Designing a minibinder against a pyridoxamine 5'-phosphate oxidase

The target is a pyridoxamine 5'-phosphate oxidase from Geodermatophilus, possibly a single domain of it. Its site lies mainly on β-strands and is rich in glycine and nonpolar side chains.

Target sequence: MSLPAPDHVVEDLDDPACRSLLRSARIGRLGYTRNALPAIAPVPFRVHGDRVVIPSWSGSSLVPGTSGAVVAFQVDSLDPETCTGWTVTVVGPSRSVTDPGEVAVLDALPWPAPVAWPDRCYISVVIGLLAGWRAGPRRDVPVAEPVGDGPPRLADRSR

Starting binder, 64 residues: SKNLDEFISVAKQKPKYAKMSDKELEDMFETMKKEARKYLKKYGVTDEENIAIFVIRYIQLFGN

Co-folded model of the target and the binder:
Amino acid sequence: MSLPAPDHVVEDLDDPACRSLLRSARIGRLGYTRNALPAIAPVPFRVHGDRVVIPSWSGSSLVPGTSGAVVAFQVDSLDPETCTGWTVTVVGPSRSVTDPGEVAVLDALPWPAPVAWPDRCYISVVIGLLAGWRAGPRRDVPVAEPVGDGPPRLADRSR
Amino acid sequence: SKNLDEFISVAKQKPKYAKMSDKELEDMFETMKKEARKYLKKYGVTDEENIAIFVIRYIQLFGN
């Protein structure tokens, strides 16, 4: 059954809510193209600045699919019994992070355990487009979060 | 082109753009690609296919 259910309300999340939920998650799904075919991989990740960073190594199948490409990344927390919860989607340019100085910075993030792969690197996805929604039971009281209207930010030009 | 056709198809499904003519949508696509090209160049992405994809994803995500 697809979301939302008939008695549910789907509300767009604003940018701060999307960023907060993204930072609270640890596993997401990376969507990319490999050999002209779509692919999806579950990946551990952290938010670092305006980027999603994903531990990897130079031999990973993810590296060719994320070098200089626009990719999608999604996290969610959906209850399978009620079909309620939220999802956040990131679309942005990706690259491999192989410079030892940059790798050392990302290694310092609070990963659950150090990755000891030979030829370690990271995949970096810029948080370019950021959108999300929440699904919940229909409510009779005012919703505290505003529904988004107007164009979302294409990019943060102040960086 | 294939990317223009996809842009138009996605736009027609969105309340914000659904009543625009194909010519207006084509002009919008070119304008949005100019902005996306400038943005993505900062991250080393210059391939026209990726630029078009980014624009299409923009309206898919935010065209309600």

The binder meets the target with its second and third helices and the loop between them, covering a surface that includes target Val70, Val91, Pro93, Leu129 and Ala131. All structures and outcomes here are computed predictions, and real binding may differ. Each trial makes replacements in the parent sequence, the best binder so far, and is compared with it.

1. Binder leucine 40 changes to isoleucine, valine 45 to isoleucine and isoleucine 53 to valine. In the parent, Leu40 rests on target Val70 and Pro93, Val45 lies against target Gly68 and Pro93, and Ile53 grazes Val70. The variant scores far below the parent sequence and cannot be placed reliably on the target. All three replacements preserve nonpolar character, which suggests that shape matters here, although none can be blamed individually.

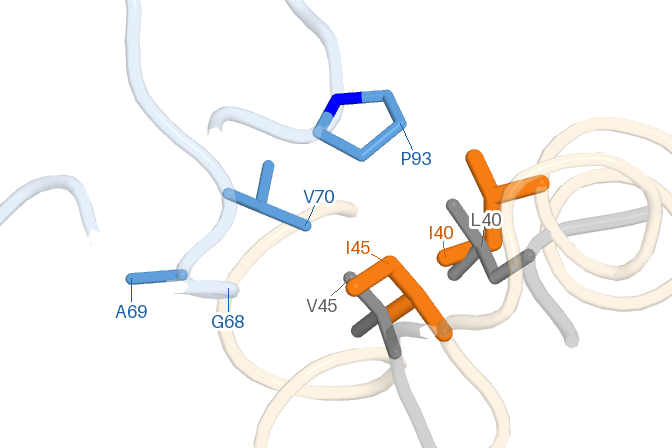
Valine 45 to isoleucine and leucine 40 to isoleucine near target Gly68, Val70 and Pro93, with old side chains gray, new ones orange and target residues blue. These views use one predicted model apiece and draw its polar contacts as dashes; the text counts only contacts that most of the models share.

2. The binder's third helix takes isoleucine 53 to valine, arginine 57 to tyrosine, leucine 61 to phenylalanine and phenylalanine 62 to leucine. Ile53 skims target Val70, Arg57 lies on target Val91, and the other two share target Leu129 and Ala131. The combination is computed to be unfavorable. Tyr57 keeps Val91, but Val53 has no lasting contact, Phe61 moves to target Thr89 and Val91, and Leu62 retains only Leu129. Uncovering Ala131 may be part of the cost.

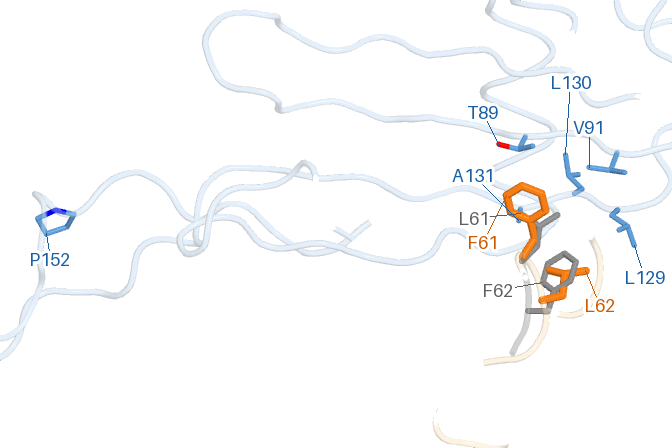
Phenylalanine 62 to leucine and leucine 61 to phenylalanine, with target Thr89, Val91, Leu129 and Ala131.

3. This trial combines tyrosine 43 to tryptophan, leucine 61 to glutamate and phenylalanine 62 to tyrosine. Tyr43, on the binder's second helix, touches target Pro93 and Val126, while the other two cover target Leu129 and Ala131. The result scores far below the parent, and no dependable complex emerges. A charge against nonpolar residues is a plausible cause, though the larger aromatic groups may contribute.

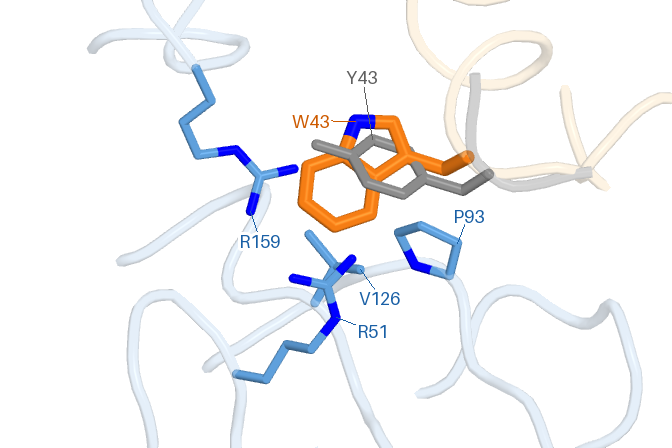
Tyrosine 43 to tryptophan, overlaid on the parent's pose beside target Arg51, Pro93 and Val126.

4. Leucine 40 goes to isoleucine, tyrosine 43 to arginine and phenylalanine 62 to methionine. The first two binder residues share target Pro93, and the third contacts target Leu129 and Ala131. This set is computed to be strongly unfavorable. The binder's position becomes uncertain, perhaps because both ends of the interface are disturbed together.

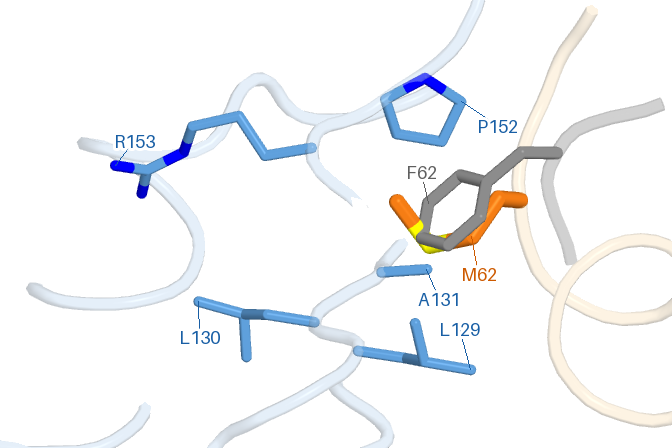
Phenylalanine 62 to methionine, superimposed on the parent's pose near target Leu129, Leu130 and Ala131.

5. The replacements are valine 45 to phenylalanine, phenylalanine 54 to tryptophan, tyrosine 58 to phenylalanine and leucine 61 to alanine. Binder Val45 sits by target Gly68 and Pro93, and binder Phe54 spans target Val70, Val91, Leu129 and Leu154. Tyr58 and Leu61 also touch Leu129. The variant scores far below the parent, with no well-defined placement. Crowding at 45 or 54 and lost packing at 61 are all possible explanations.

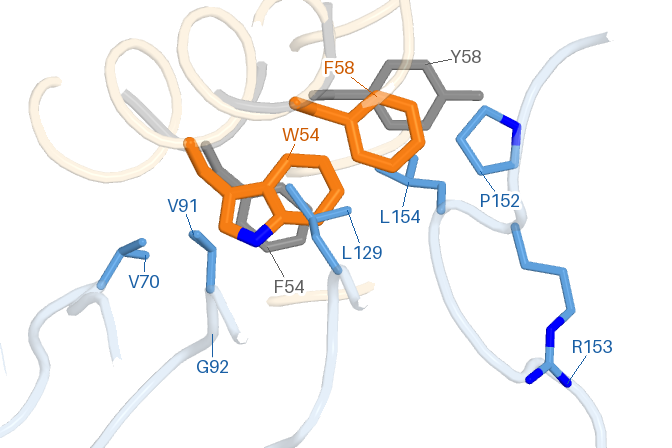
Phenylalanine 54 to tryptophan and tyrosine 58 to phenylalanine, laid over the parent's pose with target Val70, Val91, Leu129 and Pro152.

6. A single replacement, leucine 61 to arginine, alters a binder residue lying on target Leu129 and Ala131. It is computed to be unfavorable. Arg61 keeps Ala131, forms a salt bridge with target Asp15 and hydrogen-bonds to the backbone of target Leu130. The binder shifts, bringing its Lys16 and Tyr17 to target Asp156 while its Phe62 leaves Leu129 and Ala131. The new polar contacts apparently do not repay the lost nonpolar packing.

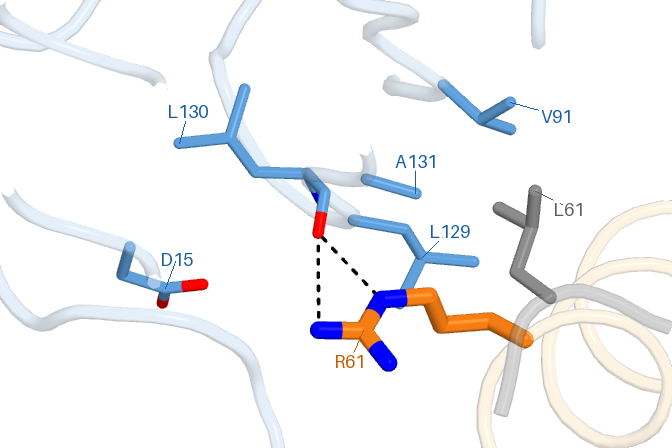
Leucine 61 to arginine, with target Asp15, Leu129, Leu130 and Ala131.

7. Aspartate 5 changes to glutamate, glutamate 26 to lysine, tyrosine 43 to histidine and phenylalanine 54 to tyrosine. The first two have no regular target contact, whereas binder Tyr43 touches target Pro93 and Val126, and binder Phe54 covers target Val70, Val91, Leu129 and Leu154. The variant scores above the parent and becomes the new parent sequence. His43 keeps both partners, Tyr54 keeps all but Leu154, and binder Tyr39 now reaches target Gly128. Both new rings seem able to preserve most of the packing while adding polarity, but this trial cannot apportion the gain.

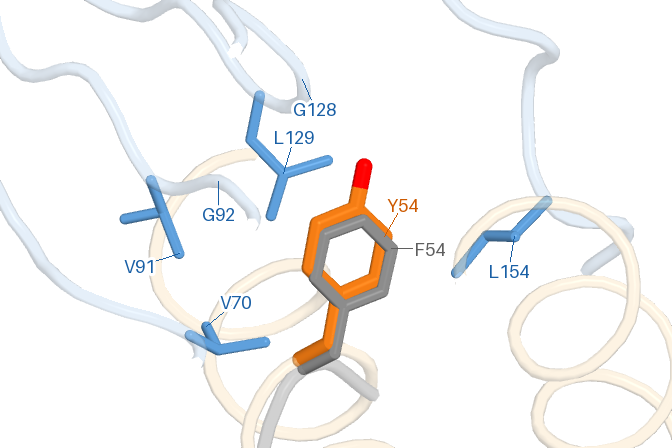
Phenylalanine 54 to tyrosine among target Val70, Val91, Gly128 and Leu129.

8. Next come lysine 16 to leucine, leucine 40 to valine and arginine 57 to proline. Lys16, in a binder loop, has no steady partner; Leu40 contacts target Val70 and Pro93, and Arg57 contacts target Val91. Together they are computed to be highly unfavorable, leaving the binding mode unresolved. Proline lacks the backbone NH that a helix uses for hydrogen bonding, so it may disrupt the third helix, and the shorter Val40 could add to the damage.

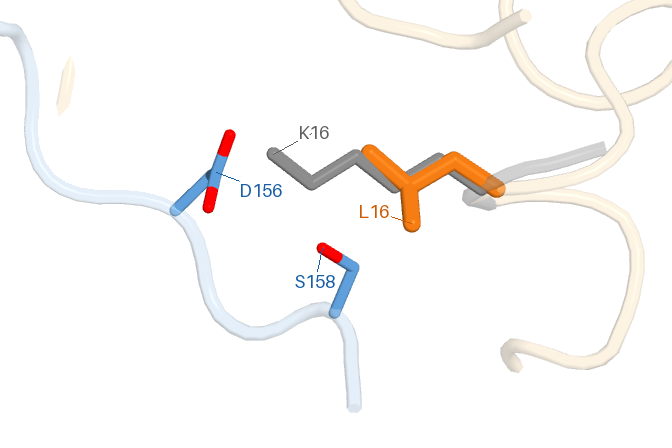
Lysine 16 to leucine, overlaid on the parent's pose near target Asp156 and Ser158.

9. The binder takes glutamate 24 to tyrosine, methionine 32 to arginine, tyrosine 39 to histidine and tyrosine 54 to tryptophan. Only the last two have steady contacts, Tyr39 with target Gly128 and Tyr54 with target Val70, Val91 and Leu129. The design scores far below the parent and finds no reliable position. Tryptophan at 54 also features in trial 5 and may be too large, but both trials include other replacements.

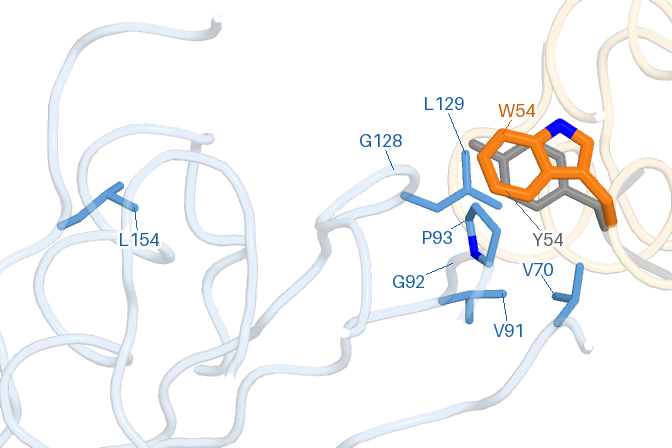
Tyrosine 54 to tryptophan, with target Val70, Val91, Pro93 and Leu129.

10. Binder tyrosine 54, lying on target Val70, Val91 and Leu129, returns to phenylalanine with nothing else altered. The replacement is computed to be unfavorable. Phe54 touches the same residues, so the contacts do not explain the difference. The comparison does isolate the hydroxyl group as useful, suggesting that it contributes to the gain in trial 7.

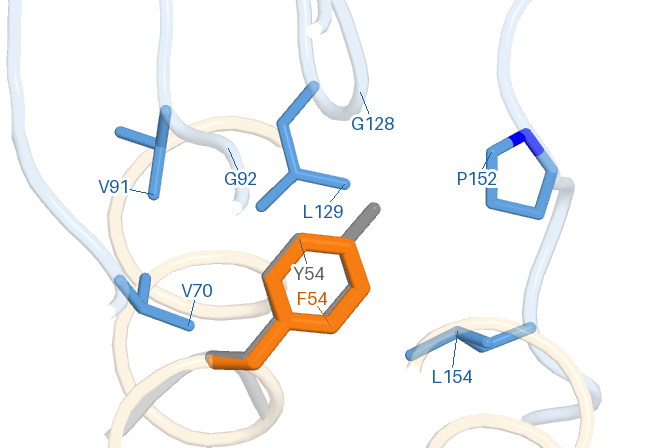
Tyrosine 54 to phenylalanine beside target Val70, Val91, Gly92 and Leu129.

11. Arginine 57 to alanine shortens the binder side chain that rests on target Val91. This variant scores above the parent sequence and is carried forward. Ala57 still touches Val91, so a methyl group suffices for that contact. It may suit a tight gap better than a long, charged chain, and alanine is also a good helix former.

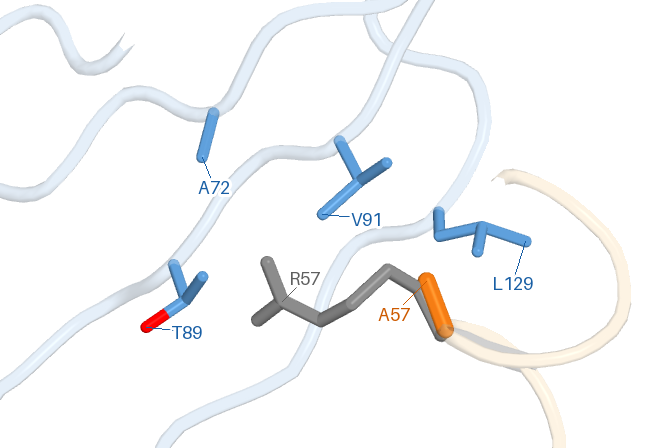
Arginine 57 to alanine, with target Ala72, Thr89, Val91 and Leu129.

12. At the same binder position, facing target Val91, alanine 57 changes to leucine. The result scores below the parent. Leu57 touches Val91 and gains no other partner. Since alanine outperforms both arginine and leucine, small size probably matters more here than simply removing a charge.

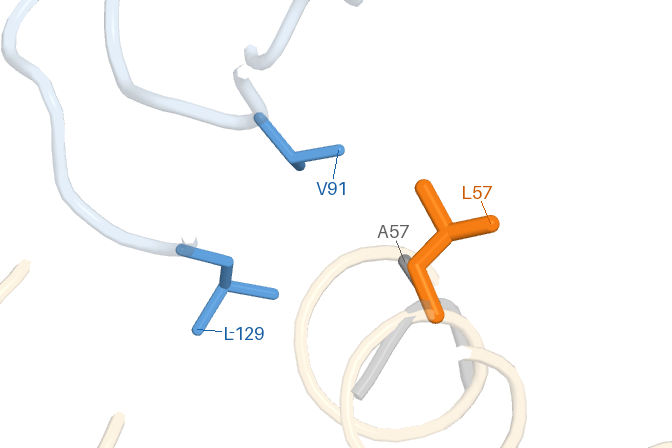
Alanine 57 to leucine next to target Val91 and Leu129.

13. Serine 1 goes to aspartate, phenylalanine 7 to alanine and lysine 38 to glutamate. They lie at the binder's N-terminus and in its first and second helices, none in sustained contact with the target. The variant scores about level with the parent, which is retained. The new residues also lack steady contacts, a likely reason for the neutral result.

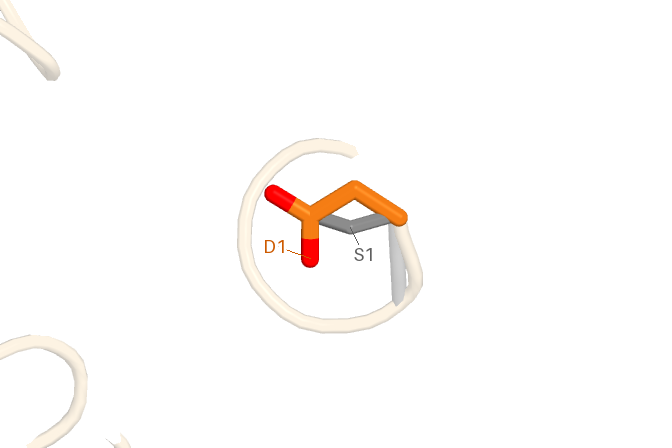
Serine 1 to aspartate, with the parent overlaid on the variant's pose and no target residue near enough to draw.

14. This trial joins leucine 40 to alanine, tyrosine 54 to phenylalanine, phenylalanine 62 to tyrosine and asparagine 64 to glutamate. Binder Leu40 touches target Val70 and Pro93, Tyr54 covers target Val70, Val91 and Leu129, and Phe62 meets target Leu129 and Ala131. The terminal Asn64 has no regular partner. The set is computed to be strongly unfavorable. Several contacts appear: Phe54 adds target Pro152 and Leu154, and binder Tyr62 and Tyr58 hydrogen-bond to the target backbone at Leu130 and Leu154, respectively. However, Ala40 loses both partners, Tyr62 leaves Ala131, and the hydroxyl at 54 is gone. These losses seem to outweigh the additions.

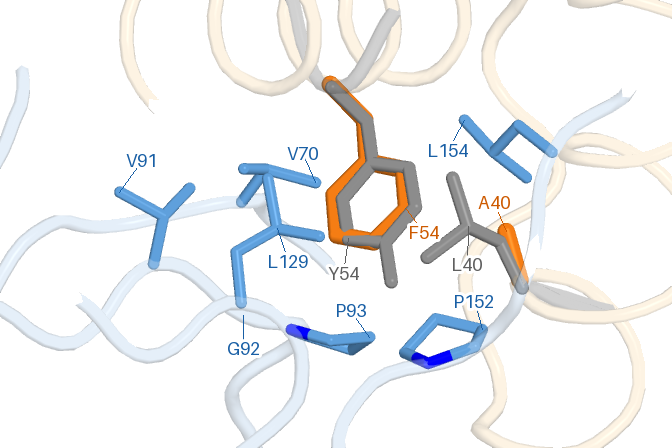
Tyrosine 54 to phenylalanine and leucine 40 to alanine, with the parent laid over the variant's pose near target Val70, Val91, Pro93 and Leu129.

15. Lysine 34 changes to alanine and lysine 38 to glutamate in the binder's second helix, along with aspartate 47 to glycine in the following loop. None has a lasting target contact. The combination is computed to be favorable and becomes the parent sequence. The new residues make no steady contact either, but binder Asn50, already hydrogen-bonded to the backbone of target Val70, gains a bond to that of Gly68. Glycine may let the loop settle differently, or the reduced positive charge on the helix may help; the effects are not separated.

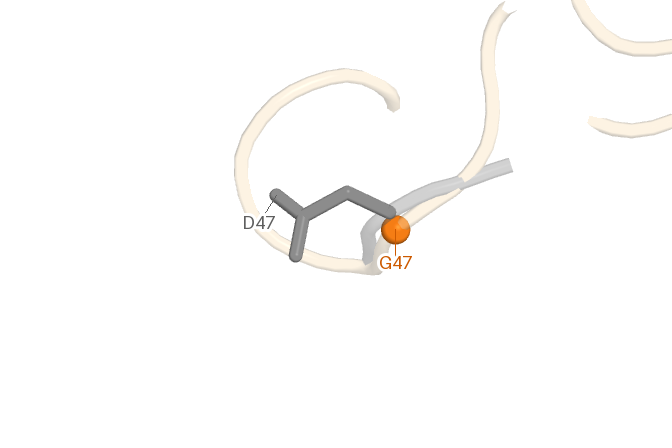
Aspartate 47 to glycine, with no target residue close enough to be shown.

16. Leucine 61 to glutamate, made alone, alters the binder's contact with target Leu129 and Ala131. The variant scores far below the parent. Glu61 only brushes Ala131, and the binder shifts, so that its Ala57 leaves target Val91 and its Tyr39 moves from target Gly128 to Pro93. As with arginine, a charge appears ill suited to this nonpolar patch, probably because it is costly to shield from water.

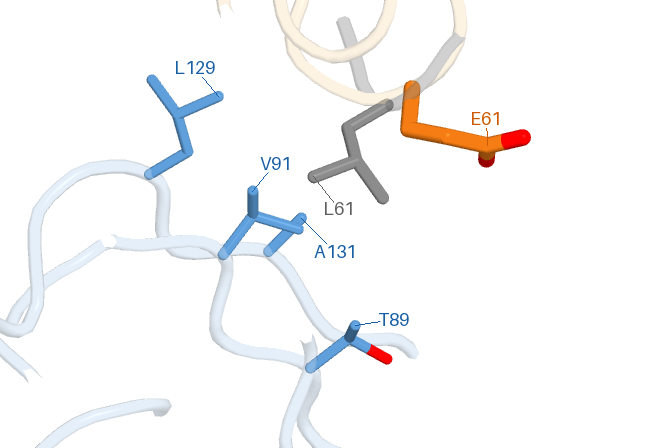
Leucine 61 to glutamate, with target Thr89, Val91, Leu129 and Ala131.

The best design is that of trial 15, which also carries the replacements of trials 7 and 11. It scores far above the starting binder, and its interface is predicted with confidence.

Final sequence: SKNLEEFISVAKQKPKYAKMSDKELKDMFETMKAEAREYLKKHGVTGEENIAIYVIAYIQLFGN

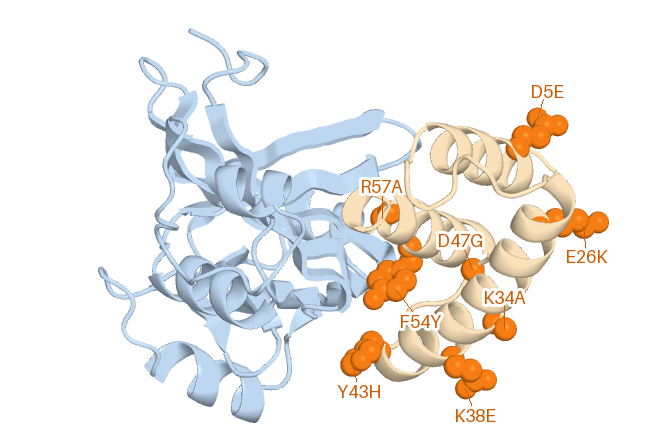
The final complex, with the target pale blue, the binder pale orange and side chains that differ from the start as orange spheres.

The predictions favor a binder that covers the target's nonpolar strands closely. On the third helix, they prefer tyrosine to phenylalanine at 54, over target Val70, Val91 and Leu129, and a small alanine at 57, against Val91. They favor leucine at 61, which shares target Leu129 and Ala131 with binder Phe62, while binder Tyr58 also rests on Leu129.

At the other end, the best model gathers binder Leu40, His43 and Val45 around target Pro93, sets binder Ile53 on Val70 and Tyr39 on Gly128, and uses the amide of binder Asn50 to bond to the target backbone. None of these positions is tested alone, so their preferences are less certain.

The predictions disfavor a charge at 61 and a long side chain at 57. On the weaker evidence of combined replacements, they also argue against tryptophan at 54, proline in the third helix, and shorter or β-branched residues at 40. Overall, they favor preserving the nonpolar packing over trading it for new polar contacts at the rim.